The surface this nanobody covered was a helical face of the lysozyme inhibitor LprI-like N-terminal domain-containing protein from Enterococcus columbae. On that face, a tyrosine, a methionine and a pair of isoleucines lay among charged and polar side chains. Every structure here is a model, and each effect on binding is a computed judgment of the modelled interface, with nothing measured.

The target sequence was: MDLLQAADAEYQQWDQLLNQIYTSLMQLLPTDKAQQLKQEEINWINEKENKANAIYNQQNNGSLNRLEAMNSRISSTKERCYALIQQYM

The starting nanobody was: QVQLQESGGGLVQAGGSLRLSCAVSGSNISIISMDWYRQAPGKQRELVASLFRYTVLEYADSVKGRFTITRDNAKNTVYLQMNSLKPEDTAVYYCHAVVQKRGGGGLPEDYWGQGTQVTVSS

Predicted complex (target, then binder):
Amino acid sequence: MDLLQAADAEYQQWDQLLNQIYTSLMQLLPTDKAQQLKQEEINWINEKENKANAIYNQQNNGSLNRLEAMNSRISSTKERCYALIQQYM
Amino acid sequence: QVQLQESGGGLVQAGGSLRLSCAVSGSNISIISMDWYRQAPGKQRELVASLFRYTVLEYADSVKGRFTITRDNAKNTVYLQMNSLKPEDTAVYYCHAVVQKRGGGGLPEDYWGQGTQVTVSS
Repeated sequence: MDLLQAADAEYQQWDQLLNQIYTSLMQLLPTDKAQQLKQEEINWINEKENKANAIYNQQNNGSLNRLEAMNSRISSTKERCYALIQQYM
Repeated sequence: QVQLQESGGGLVQAGGSLRLSCAVSGSNISIISMDWYRQAPGKQRELVASLFRYTVLEYADSVKGRFTITRDNAKNTVYLQMNSLKPEDTAVYYCHAVVQKRGGGGLPEDYWGQGTQVTVSS
């Protein structure tokens, strides 16, 4: 499980960066835009997790599917960070 | 599994203070947002205070400067400190949370508390 542990650590680092980006945006935006961004994050979390869960379930529970699902979370989170920076910063 | 429990409501005279608590039960959860709403008889439920992750997003104009939302991460508990209470603050107060199970690896889910009555007498 060294690969899965490394993937989880990478995911946590991207998630931490994403949370820092949201914190900055929530302080900069007017209230109505901040509430819209809150709803967009919740929707995006659903999309990220649905994508990862579809990968996890492809061939029953194997360690490869778990790793690929985690890599999907990493990719989605990295893309979200870049998208938020491009759109608002 | 995940449950929200409000407490701290009651009867108070105008000008008084109350502190509401909303405890989120459950192991290995990640709280995305916590909000306080209130509903007076015959009125629609209204947002009172909104907290997204660790940042306060909003207070209703009617409570600004009087109410403060805070979060205790160690206890998974959100508080609403209500000062300078007025009779128009009388309502049932509800907490609402969006959480992910499995430490943030689950789908976000909405939960509501059952409410706690706040009554402010003149």

Residues are numbered sequentially along each chain, without an antibody numbering scheme. At the start, the binder's CDR2 loop lay across the target's N19, Y22, M26, K38 and E41, and CDR1 reached K38 and I45. CDR3 covered the stretch from I42 to E49. Each design made one substitution in the running best and was compared with it.

## Design 1: position 52

We began in CDR2, with F to S at position 52. The phenylalanine had packed against the target's Y22, M26, K38 and E41. This design ranked far lower than the start, and no reliable pose emerged. Serine probably left empty the space where a broad ring had met both nonpolar side chains and the carbon stems of charged ones.

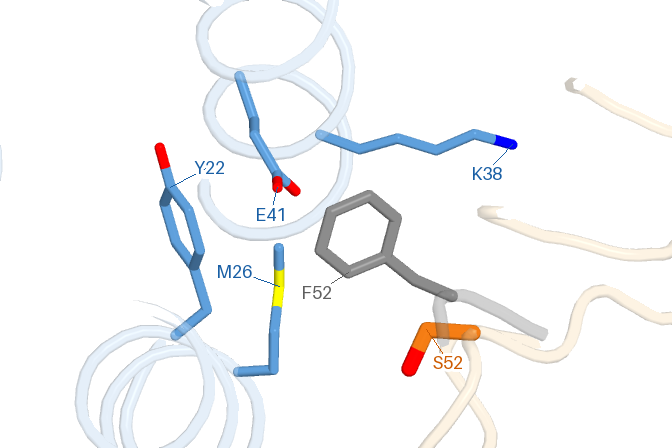
F to S at position 52 is laid onto the earlier pose beside target Y22, M26, K38 and E41, with the old side chain gray, the new one orange and target residues blue. Dashes in these pictures mark polar contacts in a single prediction; the text goes by what most predictions agree on, which may be fewer bonds.

## Design 2: position 33

Next came S to L at position 33, in CDR1, where serine only grazed the target's K38. The predicted effect was strongly negative. The complex could not be modelled with confidence, so there were no new contacts to read. One possibility is that leucine needed more room than this spot offered.

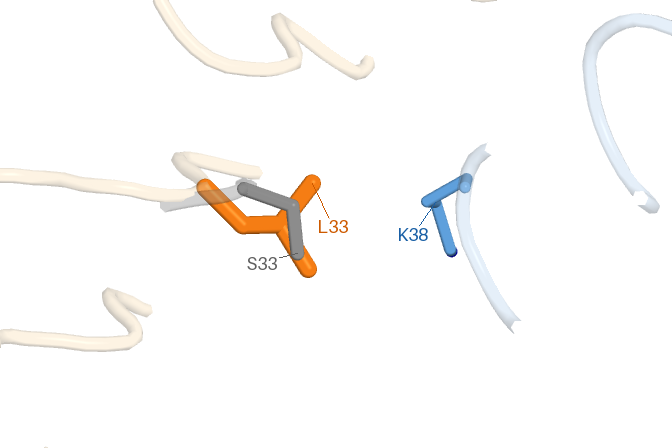
S to L at position 33 is shown with target K38.

## Design 3: position 55

Back in CDR2, the substitution was T to F at position 55, whose threonine rested on the target's M26. It was predicted to impair binding. The ring kept M26 and reached Q27, while the binder's L57 picked up target Q35 and the backbone of its G105 hydrogen-bonded to target E49. The contacts alone did not explain the drop, but notice that touching more of the target was no guarantee of a better design.

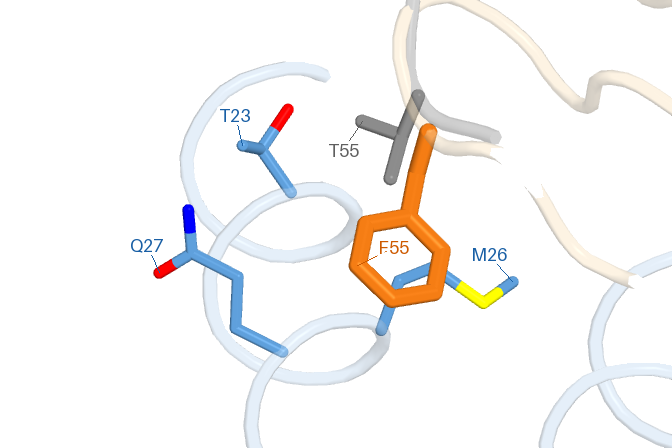
T to F at position 55 appears with target T23, M26 and Q27.

## Design 4: position 33

The starting design then received S to Q at position 33, replacing the serine that brushed target K38. It ranked much lower and gave no trustworthy pose. Glutamine is polar where leucine is greasy, yet both are larger than serine, which pointed toward size as their shared problem.

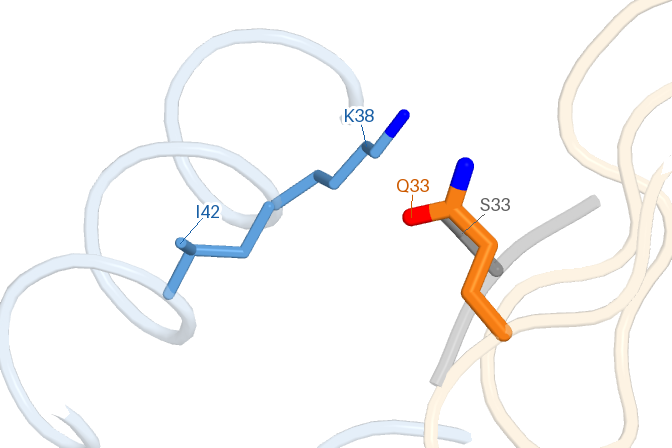
S to Q at position 33 is drawn beside target K38 and I42.

## Design 5: position 108

In CDR3 we had P to A at position 108. The proline had lain against the target's I42, I45 and N46. The predicted effect was strongly positive, and this became the running best.

Alanine gave up that packing and made a backbone hydrogen bond to N46. Proline has no backbone NH to donate, and its ring restricts the chain. Removing it may have let the loop settle into a better hydrogen-bonding position against the helix.

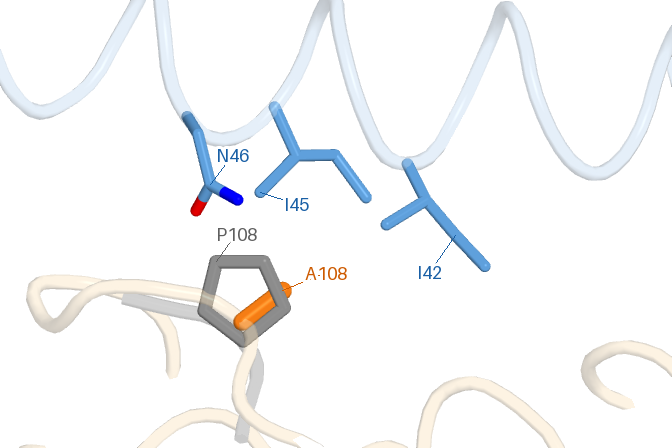
P to A at position 108 is shown against target I42, I45 and N46.

## Design 6: position 55

With A108 in place, the next substitution was T to D at position 55. In this background, threonine hydrogen-bonded to the target's T23. The design fell far lower in rank.

Aspartate bonded to target N19 instead, and its neighbors shifted. The binder's S33, Y54 and V56 gained contacts with K38, N19 and M26, respectively. But its S50 lost a hydrogen bond to Q35, and its L57 came off M26 and K38. Taken with the phenylalanine result, this suggested that CDR2 sat best with a small, uncharged residue here.

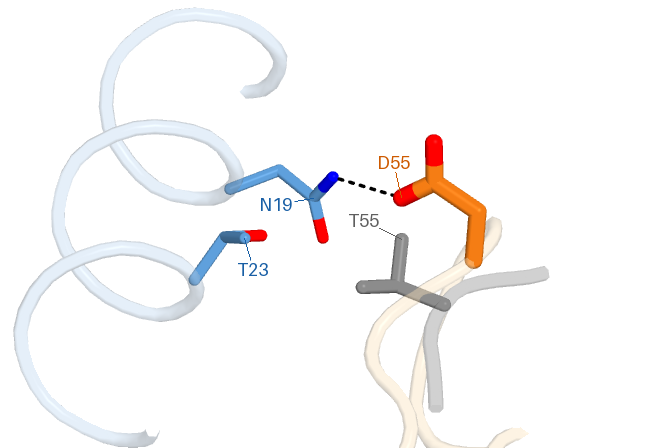
T to D at position 55 is shown with target N19 and T23, the old binder laid onto the new pose.

## Design 7: position 98

Then came V to L at position 98, a CDR3 residue that packed on the target's I42. This was predicted to impair binding severely.

Leucine still met I42, and the binder's L57 and L107 gained contact with Q35 and E49. However, the salt bridge from binder D35 to target K38 disappeared, along with the binder's S50 bond to Q35 and its L57 packing on M26. Leucine branches farther from the backbone than valine, and that shape may have nudged the binder out of register.

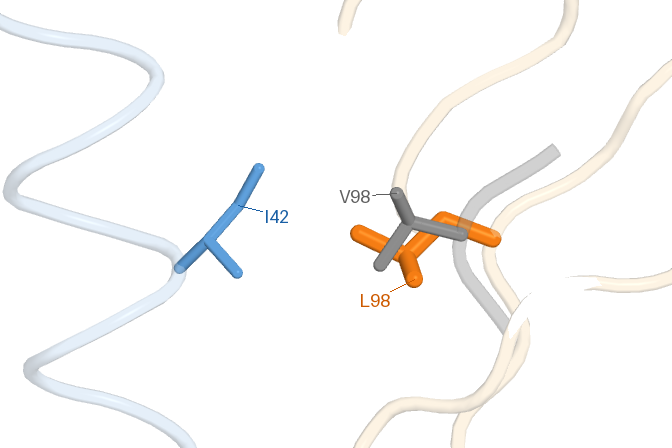
V to L at position 98 appears next to target I42.

## Design 8: position 35

In CDR1, D to F at position 35 replaced the aspartate that formed a salt bridge with the target's K38. The predicted effect was large and negative, and the binder could no longer be placed reliably. The likely cost was a lysine left without its charge partner, perhaps compounded by the bulk of the ring.

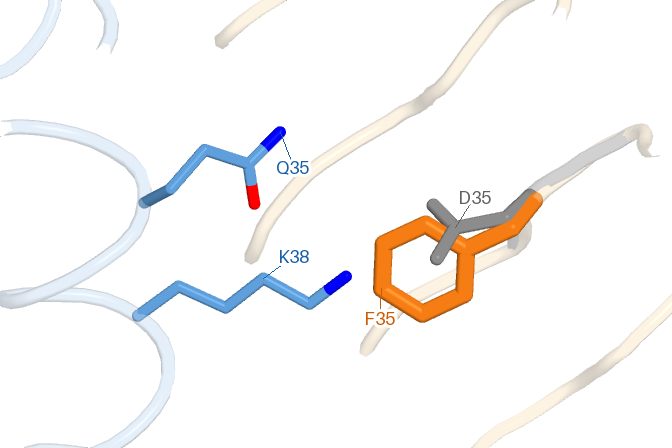
D to F at position 35 is laid onto the earlier pose near target Q35 and K38.

## Design 9: position 98

The substitution here was V to Y at position 98, again replacing the valine against target I42. This design ranked higher, so Y98 joined A108 in the running best.

Tyrosine packed on the same isoleucine, and no other contacts changed, leaving the gain without an obvious explanation. A flat ring might have fitted against I42 in a way that leucine's forked end could not. Size alone did not account for both results.

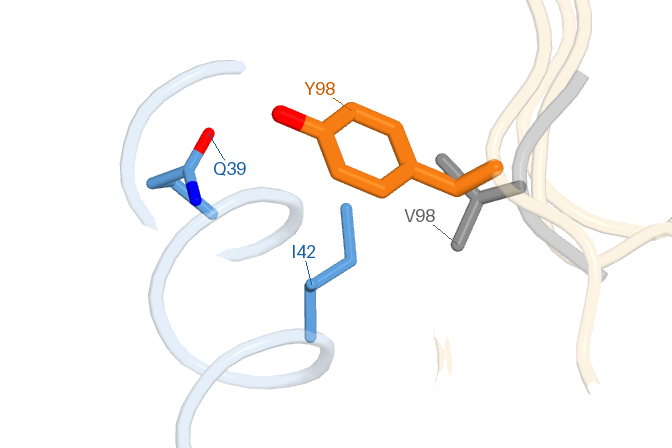
V to Y at position 98 is drawn with target Q39 and I42.

## Design 10: position 53

We returned to CDR2 for R to S at position 53. Arginine had packed against and hydrogen-bonded to the target's N19, and formed a salt bridge with its E41. The substitution was predicted to impair binding greatly, and it yielded no dependable pose. Serine presumably lacked both the reach and the positive charge to tie those target residues together.

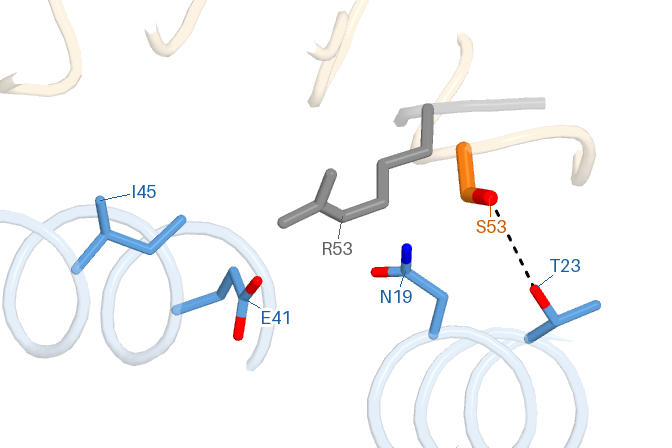
R to S at position 53 is shown among target N19, T23, E41 and I45.

## Design 11: position 107

In CDR3, L to D at position 107 replaced a leucine packed on the target's N46. The result ranked far lower than the running best.

Aspartate only skimmed N46, E49 and N50, although the backbone of binder G104 found a hydrogen bond to target Y11. The design had probably traded useful packing for a negative charge uncomfortably near E49.

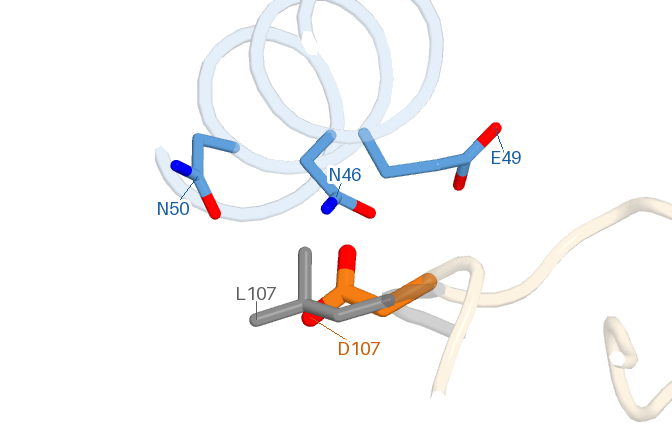
L to D at position 107 appears with target N46, E49 and N50.

## Design 12: position 52

Next was F to W at position 52, where phenylalanine still sat against the target's Y22, M26, K38 and E41. Tryptophan was predicted to improve binding, and it was carried forward with Y98 and A108.

It kept those partners, added packing on T23 and hydrogen-bonded to E41. Elsewhere, binder I32 moved from I45 to I42, binder A108 also met I42, and binder R53 stopped packing on N19. The indole offers a wider face and an NH donor, which plausibly suited a nonpolar patch bordered by a glutamate.

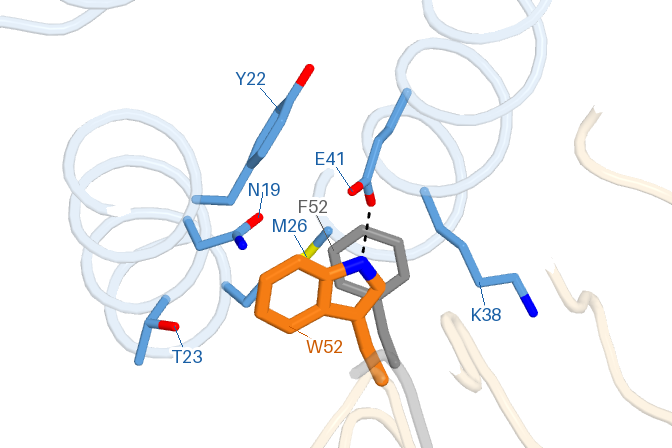
F to W at position 52 is surrounded by target N19, Y22, T23, M26, K38 and E41.

## Design 13: position 50

Nearby in CDR2 came S to H at position 50, whose serine hydrogen-bonded to the target's Q35. Here the predicted effect was sharply negative.

Histidine packed on K38 in place of that bond. The binder's W52 left T23 and M26 for I42 and I45, and its I32 slipped back from I42 to I45. The added bulk seemed to have displaced the tryptophan from its site.

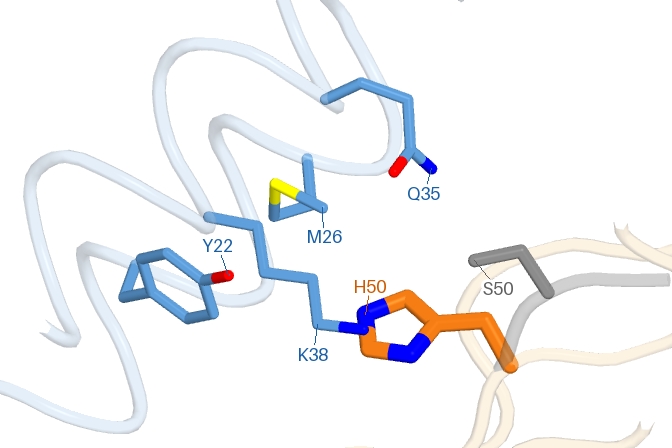
S to H at position 50 is shown with target Y22, M26, Q35 and K38.

## Design 14: position 104

Out along CDR3, G to Y at position 104 replaced a glycine that made only glancing contact with the target's E49 and R73. The design ranked about level with the running best, and glycine stayed.

Tyrosine hydrogen-bonded to target D8 and packed on M70 and R73. Those contacts brought no clear predicted benefit, perhaps because pinning down a flexible, glycine-rich loop carries its own cost.

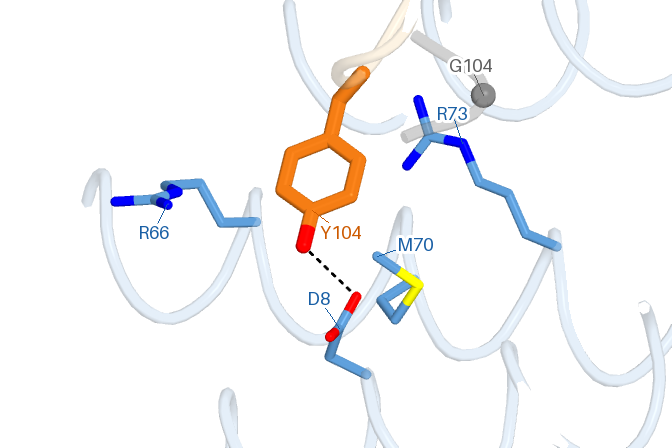
G to Y at position 104 appears with target D8, R66, M70 and R73, the old binder laid onto the new pose.

## Design 15: position 33

In CDR1, S to T at position 33 added a methyl group to the serine that lightly touched target K38. Even this ranked far lower, with no convincing pose. Threonine retains the hydroxyl, so its result, alongside leucine and glutamine, suggested very little spare room. Serine might have mattered more for the loop's shape than for direct contact.

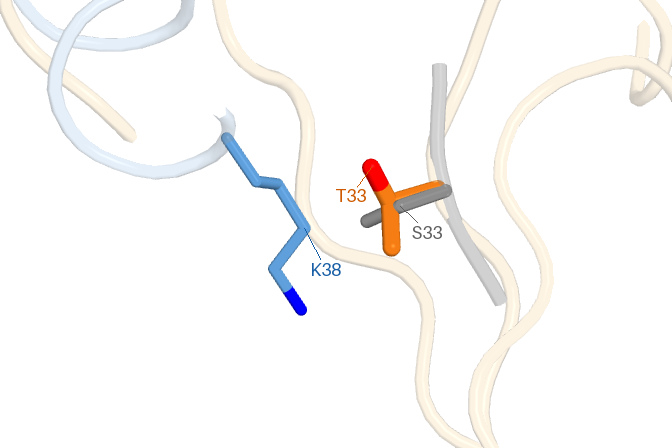
S to T at position 33 is laid onto the earlier pose beside target K38.

## Design 16: position 50

This design carried S to N at position 50, replacing the serine bonded to target Q35. The substitution was predicted to impair binding.

Asparagine preserved the hydrogen bond, but the binder's I32 lost I42, its T55 lost M26 and its L57 lost A34. As with histidine, a larger side chain apparently disturbed the surrounding packing, even though this one kept the polar partner.

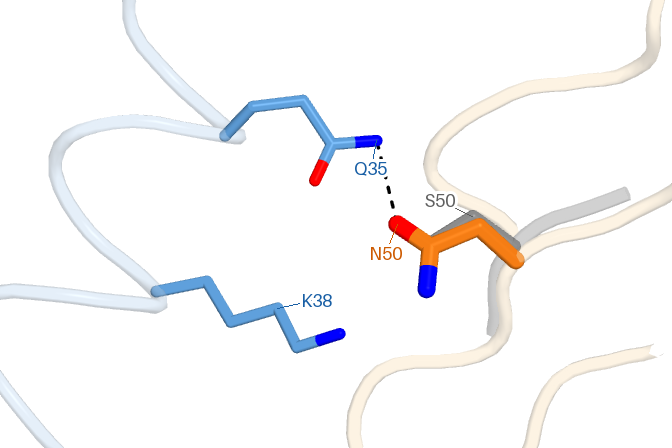
S to N at position 50 is drawn with target Q35 and K38.

## What this surface asked of a binder

The best overall was design 12, which combined P to A at position 108, V to Y at position 98 and F to W at position 52. It ranked far higher than the start, and its interface was modelled with confidence.

Its sequence was: QVQLQESGGGLVQAGGSLRLSCAVSGSNISIISMDWYRQAPGKQRELVASLWRYTVLEYADSVKGRFTITRDNAKNTVYLQMNSLKPEDTAVYYCHAYVQKRGGGGLAEDYWGQGTQVTVSS

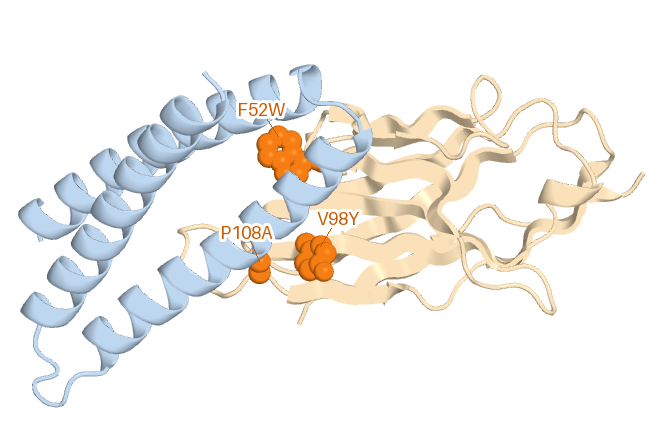
The whole final complex shows the target in pale blue and the binder in pale orange, with side chains that differ from the start as orange spheres.

The predictions favored a large aromatic at binder position 52, ideally tryptophan, covering the target's Y22, T23, M26 and K38 and bonding to E41. Around it they favored complementary charges, with binder D35 facing target K38 and binder R53 reaching target E41 and N19. The binder's L57 and E58 extended the interface toward target T31, A34 and Q35, though neither was varied.

In CDR3, the preferred residues were tyrosine at 98 against target I42, leucine at 107 against N46, and alanine at 108, with its backbone bonded to N46. Small side chains with hydroxyls fared best at binder positions 33, 50 and 55: serine, serine and threonine.

The predictions argued against enlarging those small residues, removing either salt bridge, placing aspartate at 55 or 107, or using leucine at 98 or proline at 108. Extra contacts at the edge earned little, and the favored binder was the one that kept its central aromatic packing and charge pairs in register.